Shaping a minibinder for a PTS sugar transporter subunit

The target is PTS sugar transporter subunit IIA from Leptotrichiaceae, or possibly one domain of it. Its binding site combines greasy side chains on helices and loops with polar groups on strands and several acidic loop residues.

Target sequence: MKKITDYLKVETVNLNLEAKDKKAVLKELFEQLQNSSEITDKSKCYEDLLEREKLGSTGIGEGFAIPHAKSDFVKELIMTVGISKNPIEYDAVDGKPVNIFFMFLSPNELSQEYLILLAKISRFIREPNFKSELLSAKSKEEIAEILLSKEED

The starting design, a 66-residue minibinder: PSISELLEAVKLIIRLWIRPMNKQPPGQRGRGRRDLIVMIQELRQNLREIIRQRRRRSFFFFFFFP

Here is the predicted structure of the unmutated complex.
């Protein structure tokens, strides 16, 4: 069974998102992943991400969002992380702005991997101190270490 | 994981998504409810697809590998 860090493109992690609104942050996050070899059509894959978010917000609350999509234009499940020091309006389910984004893209056929990843992220988000640990991280590698430690519990 | 374990993961995801929404005043929960419905439909579709994929794999191995 793959670990959450096996999906994370650590080199793409962005500790200082510059976007100021929902549309801009989705674009900035996608641009972190768009040059990954797993993406076979950037434009169509990005459109799939936008279409998923349009159906319903992926702002899960408490300062987190999990933008995600299934797409025929990505060959493997991949994930990136973005952190904004400034809160971003994202239409989250609790009406609060968002600082931390987990974005992932999955081939349509990887339904089990998709579900398991979403469950792991959702569980971590609700753990005490998870948000403060991520906001205090000083490097992309520290983000990966935090995620690995939460999975090992 | 078994289908039963995947169902428990789905229930956990749904429960964890509901909790922050319920902290809003009742009059402001309408948007969150629509977002939750979308998530539930997505999770159900994923479970259906997992079941379909497992049936296909089991059928393939049964018929083509002794």
């Amino acid at each position: 069974m793959k670990k959450i860090t096996d999906y994370l493109k650590v080199e793409t992690v962005n500790l200082n998102l510059e976007a100021k609104d929902k549309k801009a942050v989705l674009k900035e996050l996608f641009e972190q992943l768009q040059n990954s070899s797993e993406i076979t059509d950037k434009s169509k894959c990005y459109e799939d991400l936008l279409e998923r978010e349009k159906l319903g917000s992926t702002g899960i609350g408490e300062g987190f969002a999990i933008p995600h999509a299934k797409s025929d234009f990505v060959k493997e499940l991949i994930m990136t992380v973005g952190i904004s020091k400034n809160p971003i309006e994202y239409d989250a389910v609790d009406g609060k702005p968002v600082n931390i984004f987990f974005m992932f893209l999955s081939p349509n056929e990887l339904s089990q991997e998709y579900l398991i990843l979403l469950a792991k992220i959702s569980r971590f988000i609700r753990e005490p101190n998870f948000k403060s640990e991520l906001l205090s991280a000083k490097s992309k590698e520290e983000i990966a270490e935090i995620l690995l430690s939460k999975e090992e519990d | 994981p078994s289908i039963s374990e995947l169902l428990e993961a789905v229930k956990l995801i749904i429960r964890l998504w509901i909790r922050p929404m319920n902290k809003q005043p009742p009059g402001q929960r309408g948007r969150g409810r629509r977002d939750l419905i979308v998530m539930i439909q997505e999770l159900r579709q994923n479970l259906r697809e997992i079941i379909r994929q497992r049936r296909r794999r089991s059928f393939f191995f049964f018929f083509f590998f002794p």

The binder's first helix lies across the target from L115 and A119 to I60. Its third helix runs past target L55, H68 and Y114, and a loop between these helices reaches target D91 and D94. All structures and binding outcomes here are computed predictions, not measurements. Each mutant makes one substitution in the working design, the best one so far.

Problem: What does V38L, in the binder's third helix, do?

Solution: It is predicted to weaken binding, so valine stays. Both side chains rest against target L55. Elsewhere, binder N46 gains a hydrogen bond to target S111, while binder M21 leaves target V93. The longer leucine may nudge the helix, though the contacts give no clear cause.

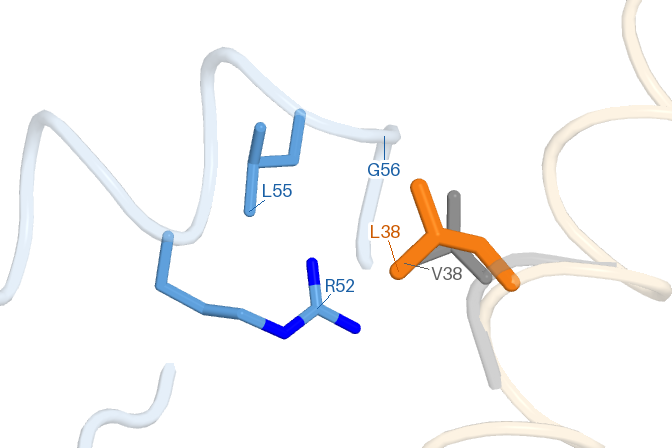
V38L beside target R52, L55 and G56, with the old side chain in gray, the new one in orange and target residues in blue. These views use one predicted model apiece and draw its polar contacts as dashes; the text goes by what most predictions agree on, which may be fewer bonds.

Problem: How does L47M, farther along that helix, fare?

Solution: Predicted binding is about the same, and leucine is kept. Leucine sits against target L115, which methionine only grazes. Binder L6 and V10 also cover that residue, which may make this contact dispensable.

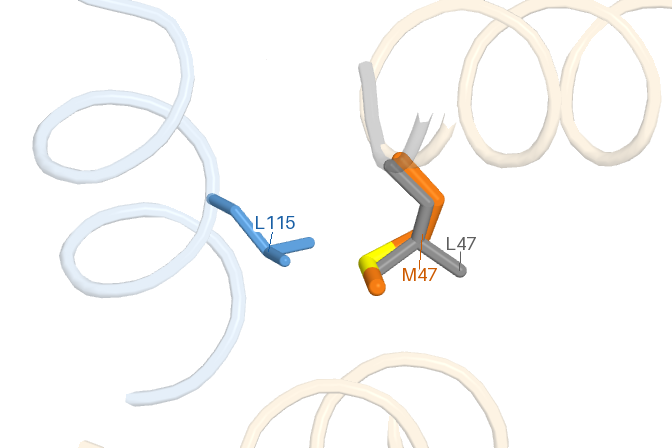
L47M next to target L115.

Problem: What happens with K23Q, at the end of the first helix?

Solution: The mutant is predicted to bind about as well, and K23 remains. Lysine forms a salt bridge with target E62, whereas neutral glutamine just brushes target E62 and K96. The charge pair seems to add little, as is common when water competes for both partners.

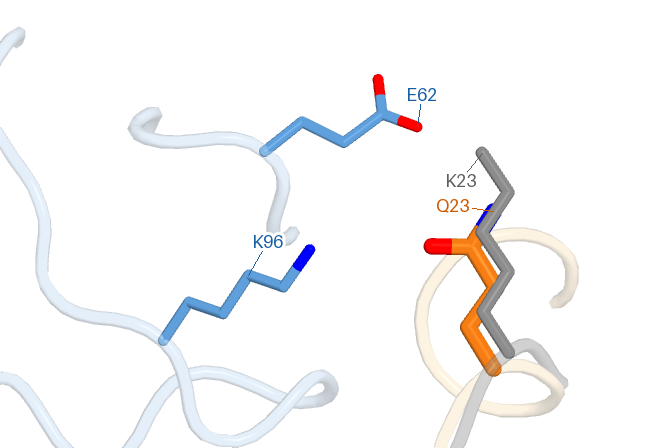
K23Q with target E62 and K96.

Problem: What about R31L, in the binder's loop?

Solution: This is a large predicted loss, and arginine is retained. R31 makes a salt bridge with target D91. With leucine, the binder cannot be placed reliably, so there are no new contacts to read. A plausible inference is that the long, positive side chain anchors the loop to an acidic spot where leucine has nothing to offer.

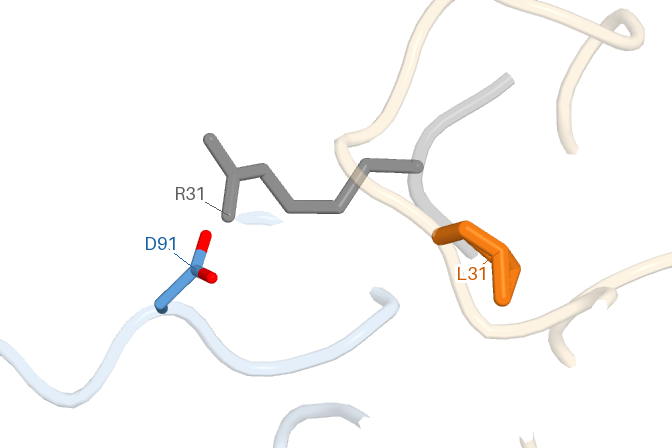
R31L and target D91.

Problem: How does the third helix take M39W?

Solution: Binding is predicted to weaken, and the mutant is set aside. Methionine leans on target L118. Tryptophan keeps that contact, reaches target T58, I66 and H68, and hydrogen-bonds to the backbone of target S57. Other hydrogen bonds appear too, but binder D35 loses target V93. Despite touching more of the target, the big ring may crowd this space.

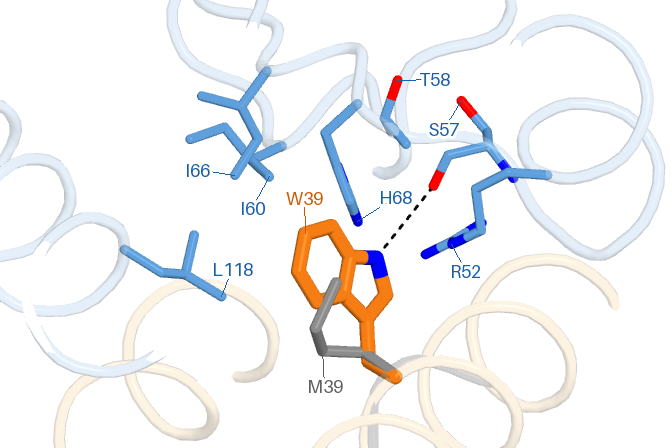
M39W among target R52, S57, T58, I60, I66, H68 and L118.

Problem: What follows from E42F, a turn farther on?

Solution: A predicted loss, so glutamate stays. E42 forms a salt bridge with target R52 and hydrogen bonds with target H68 and Y114. Phenylalanine lies against target H68, K70 and Y114 but can make none of those bonds. It probably covers polar groups without giving them a partner.

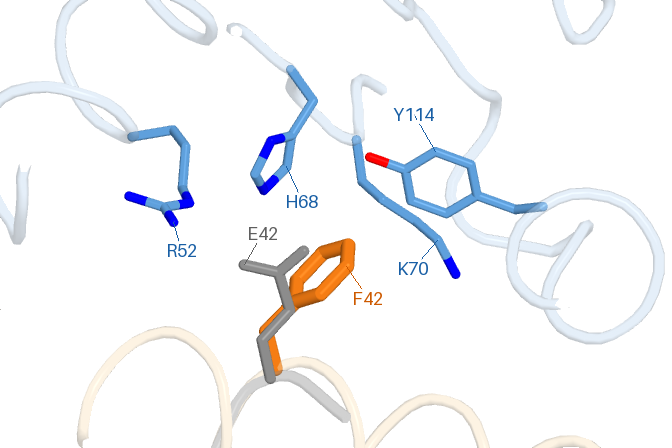
E42F with target R52, H68, K70 and Y114.

Problem: What is the effect of Q24L, just past the first helix?

Solution: It is predicted to strengthen binding, and this mutant becomes the working design. Both residues touch target D94, and binder R31 now also meets target G95. Leucine is no obvious partner for an aspartate, so the benefit may come from how the binder's loop settles against the target's.

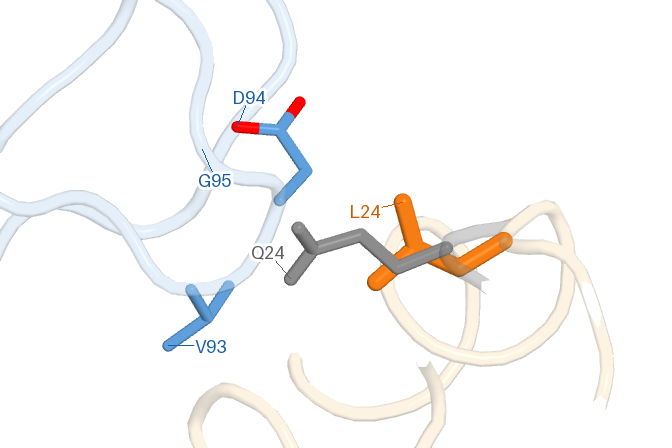
Q24L beside target V93, D94 and G95.

Problem: With L24 in place, what does P1M do at the binder's N terminus?

Solution: There is no real change in predicted binding, and proline is kept. Proline touches target Q112, while methionine finds target I116. That greasy pairing looks sensible, but a chain end may be too mobile to profit from it.

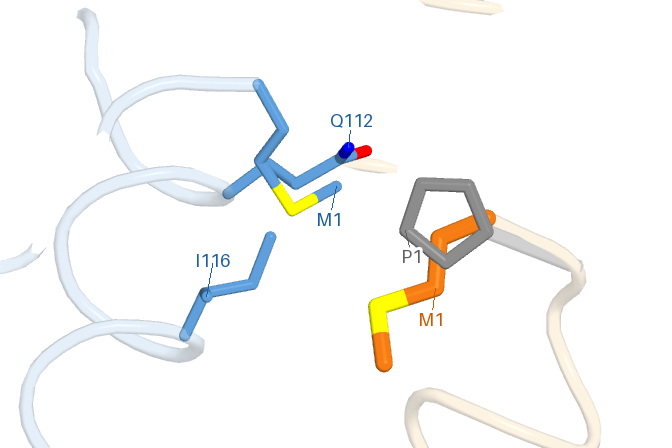
P1M near the target's M1, Q112 and I116.

Problem: How does E42D, in the third helix, compare?

Solution: Predicted binding holds level, and E42 remains. The shorter aspartate keeps its contact and hydrogen bond with target Y114 but gives up the bonds to target R52 and H68. Those particular links therefore seem less important than having a modestly sized acidic group here.

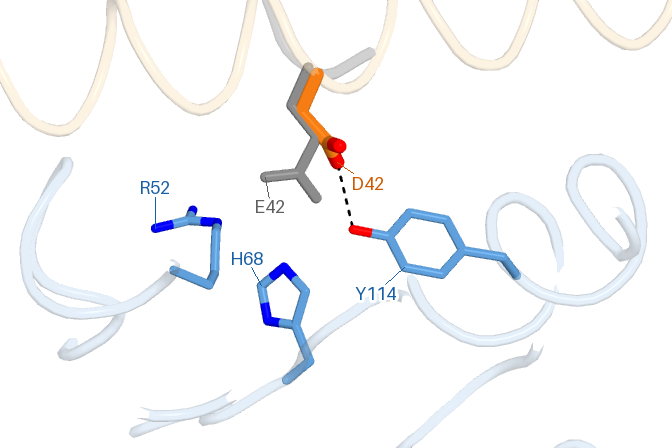
E42D with target R52, H68 and Y114.

Problem: What comes of L16I, in the first helix?

Solution: The prediction is essentially unchanged, so leucine stays. Either residue lies against target S122 and R126, although the mutant lacks the hydrogen bond from its own backbone to target R126. Similar size and greasiness appear to be enough.

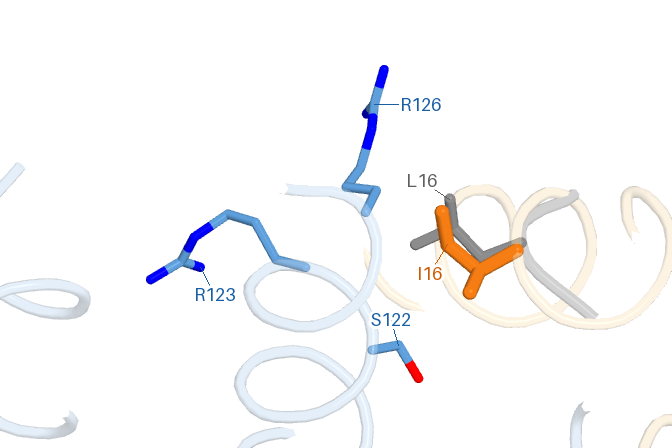
L16I beside target S122, R123 and R126.

Problem: And L12S, one turn earlier?

Solution: It brings neither a predicted gain nor a loss, and is not adopted. Leucine's contact with target R123 gives way to hydrogen bonds from serine's side chain and backbone to target R126. That arginine loses its packing with binder L16 but is also no longer close to the positive binder R19. These changes may cancel out.

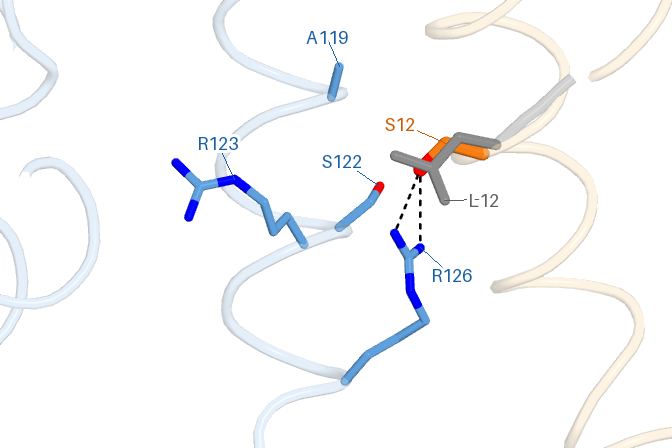
L12S with target A119, S122, R123 and R126.

Problem: What does E42Y do in the third helix?

Solution: It is predicted to weaken binding sharply, and glutamate is retained. The bonds to target R52, H68 and Y114 vanish, and the binder shifts so that tyrosine lies on target L115. Binder L12, W17 and M21 lose contacts too. Together with the phenylalanine mutant, this suggests that the polar patch accepts an aromatic ring poorly, even one bearing a hydroxyl.

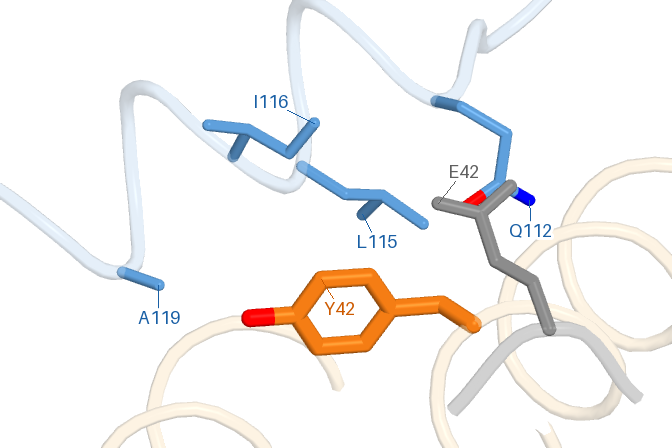
E42Y near target Q112, L115, I116 and A119, with the old binder laid onto the new pose.

Problem: How does the binder's loop respond to G32L?

Solution: The result is a predicted loss, so glycine stays. Glycine skims target V93, while leucine finds no lasting partner, and neighboring binder R31 loses target G95. Glycine allows backbone angles that are difficult for other residues, and the loop may need that freedom.

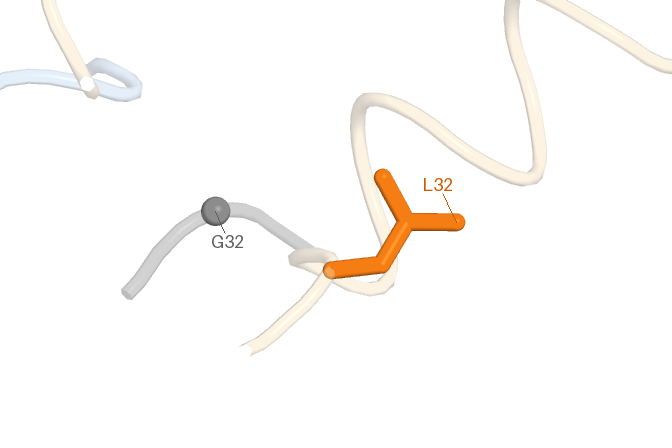
G32L with the old binder laid onto the new pose and no target residue near enough to draw.

Problem: What happens with W17Y, in the first helix?

Solution: Predicted binding is much the same, and tryptophan is kept. Tryptophan contacts target T58, I60 and V93. Tyrosine holds on to the latter two and adds a hydrogen bond to the backbone of target S57, which may make up for its smaller ring.

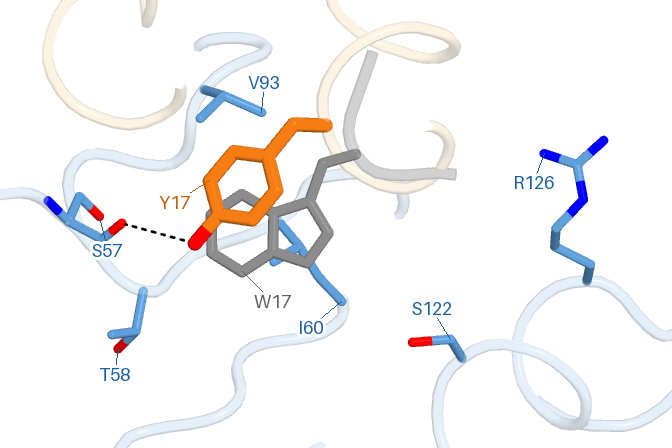
W17Y with target S57, T58, I60, V93, S122 and R126.

Problem: How does M39I fare in the third helix?

Solution: This is a predicted gain, and I39 joins L24 in the working design. Methionine rests on target L118, whereas isoleucine only lightly meets target R52, H68 and L118. Among several changes nearby, binder W17 trades its contact with target T58 for a hydrogen bond to the backbone of target S57, and binder L12 reaches target S122. Given the predicted loss with tryptophan at position 39, a compact side chain may let its neighbors seat better.

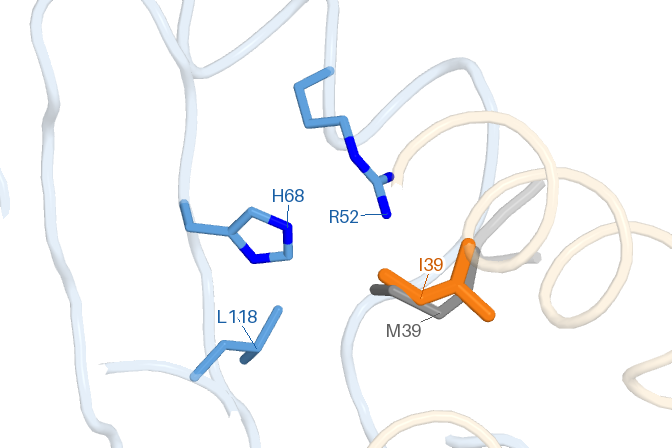
M39I near target R52, H68 and L118.

Problem: What does W17Y do now that I39 is present?

Solution: Here it is predicted to weaken binding, so W17 stays. Tryptophan now bonds to the backbone of target S57 and touches target I60 and I66. Tyrosine touches target I60 and V93 without that bond, and binder R31 loses its hydrogen bond to the backbone of target A92. Perhaps the smaller ring no longer fills the space beside isoleucine. A neutral substitution need not stay neutral once its surroundings change.

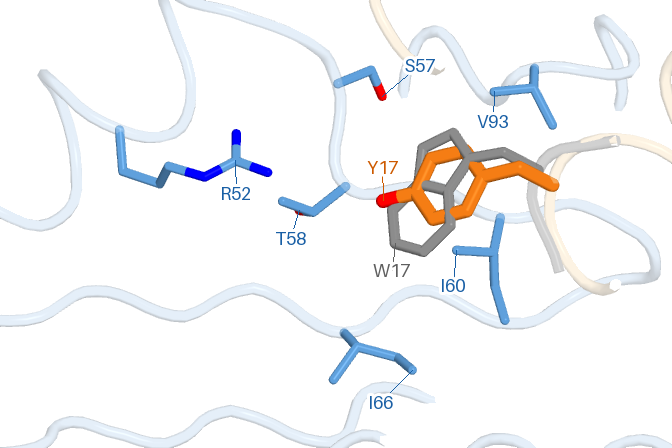
W17Y among target R52, S57, T58, I60, I66 and V93.

Problem: How does E42D behave alongside I39?

Solution: Again the prediction hardly moves, and glutamate is kept. Aspartate loses the bonds to target R52 and H68, retains target Y114, and this time forms a salt bridge with target K70. With positive partners on offer at different distances, the patch seems able to use either acid.

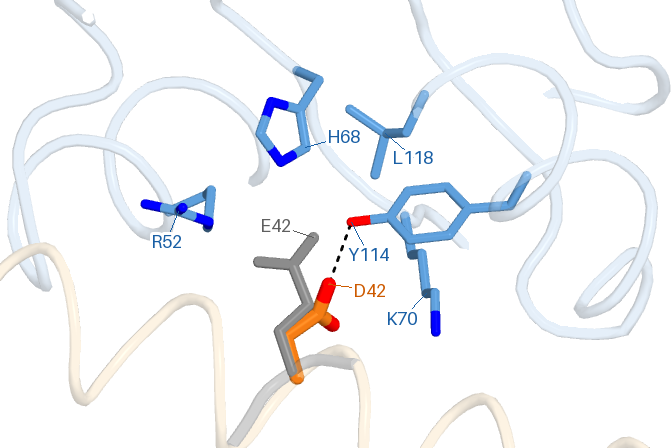
E42D with target R52, H68, K70, Y114 and L118.

Problem: What is the effect of R15K, in the first helix?

Solution: Predicted binding stays level, and arginine remains. Both residues put a positive charge near target R126, so any repulsion presumably persists.

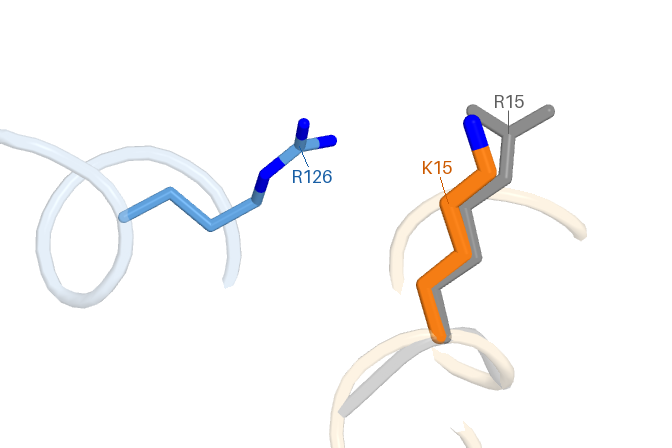
R15K next to target R126.

The best design overall carries Q24L and M39I. It is predicted to bind more strongly than the starting design, and its interface is modelled with confidence.

Final sequence: PSISELLEAVKLIIRLWIRPMNKLPPGQRGRGRRDLIVIIQELRQNLREIIRQRRRRSFFFFFFFP

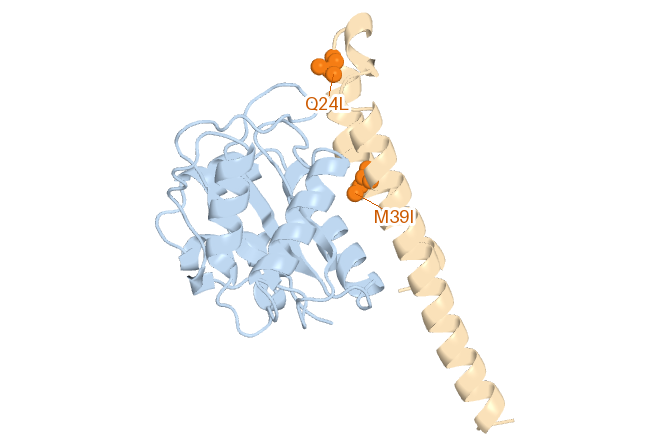
The whole final complex, with the target in pale blue, the binder in pale orange and the side chains from Q24L and M39I as orange spheres.

So what does this target want from a binder? The predictions point most strongly to two charged binder positions. They favor arginine at 31, facing target D91, and an acid at 42, bonded to target Y114 among R52, H68 and K70. Glutamate and aspartate serve about equally there. Around these, they favor compact isoleucine at binder position 39 together with tryptophan at 17, which meets target S57, I60 and I66. In the binder's loop, they favor leucine at 24 and glycine at 32.

Binder positions 1, 12, 15, 16, 23 and 47 each tolerate the one alternative tried, with no predicted gain. The predictions argue against aromatic rings at 42, leucine at 31 or 32, extra bulk at 38 or 39, and tyrosine at 17 once I39 is present. Overall, they favor side chains that match the local charge and fit the available room over those that simply touch more of the target.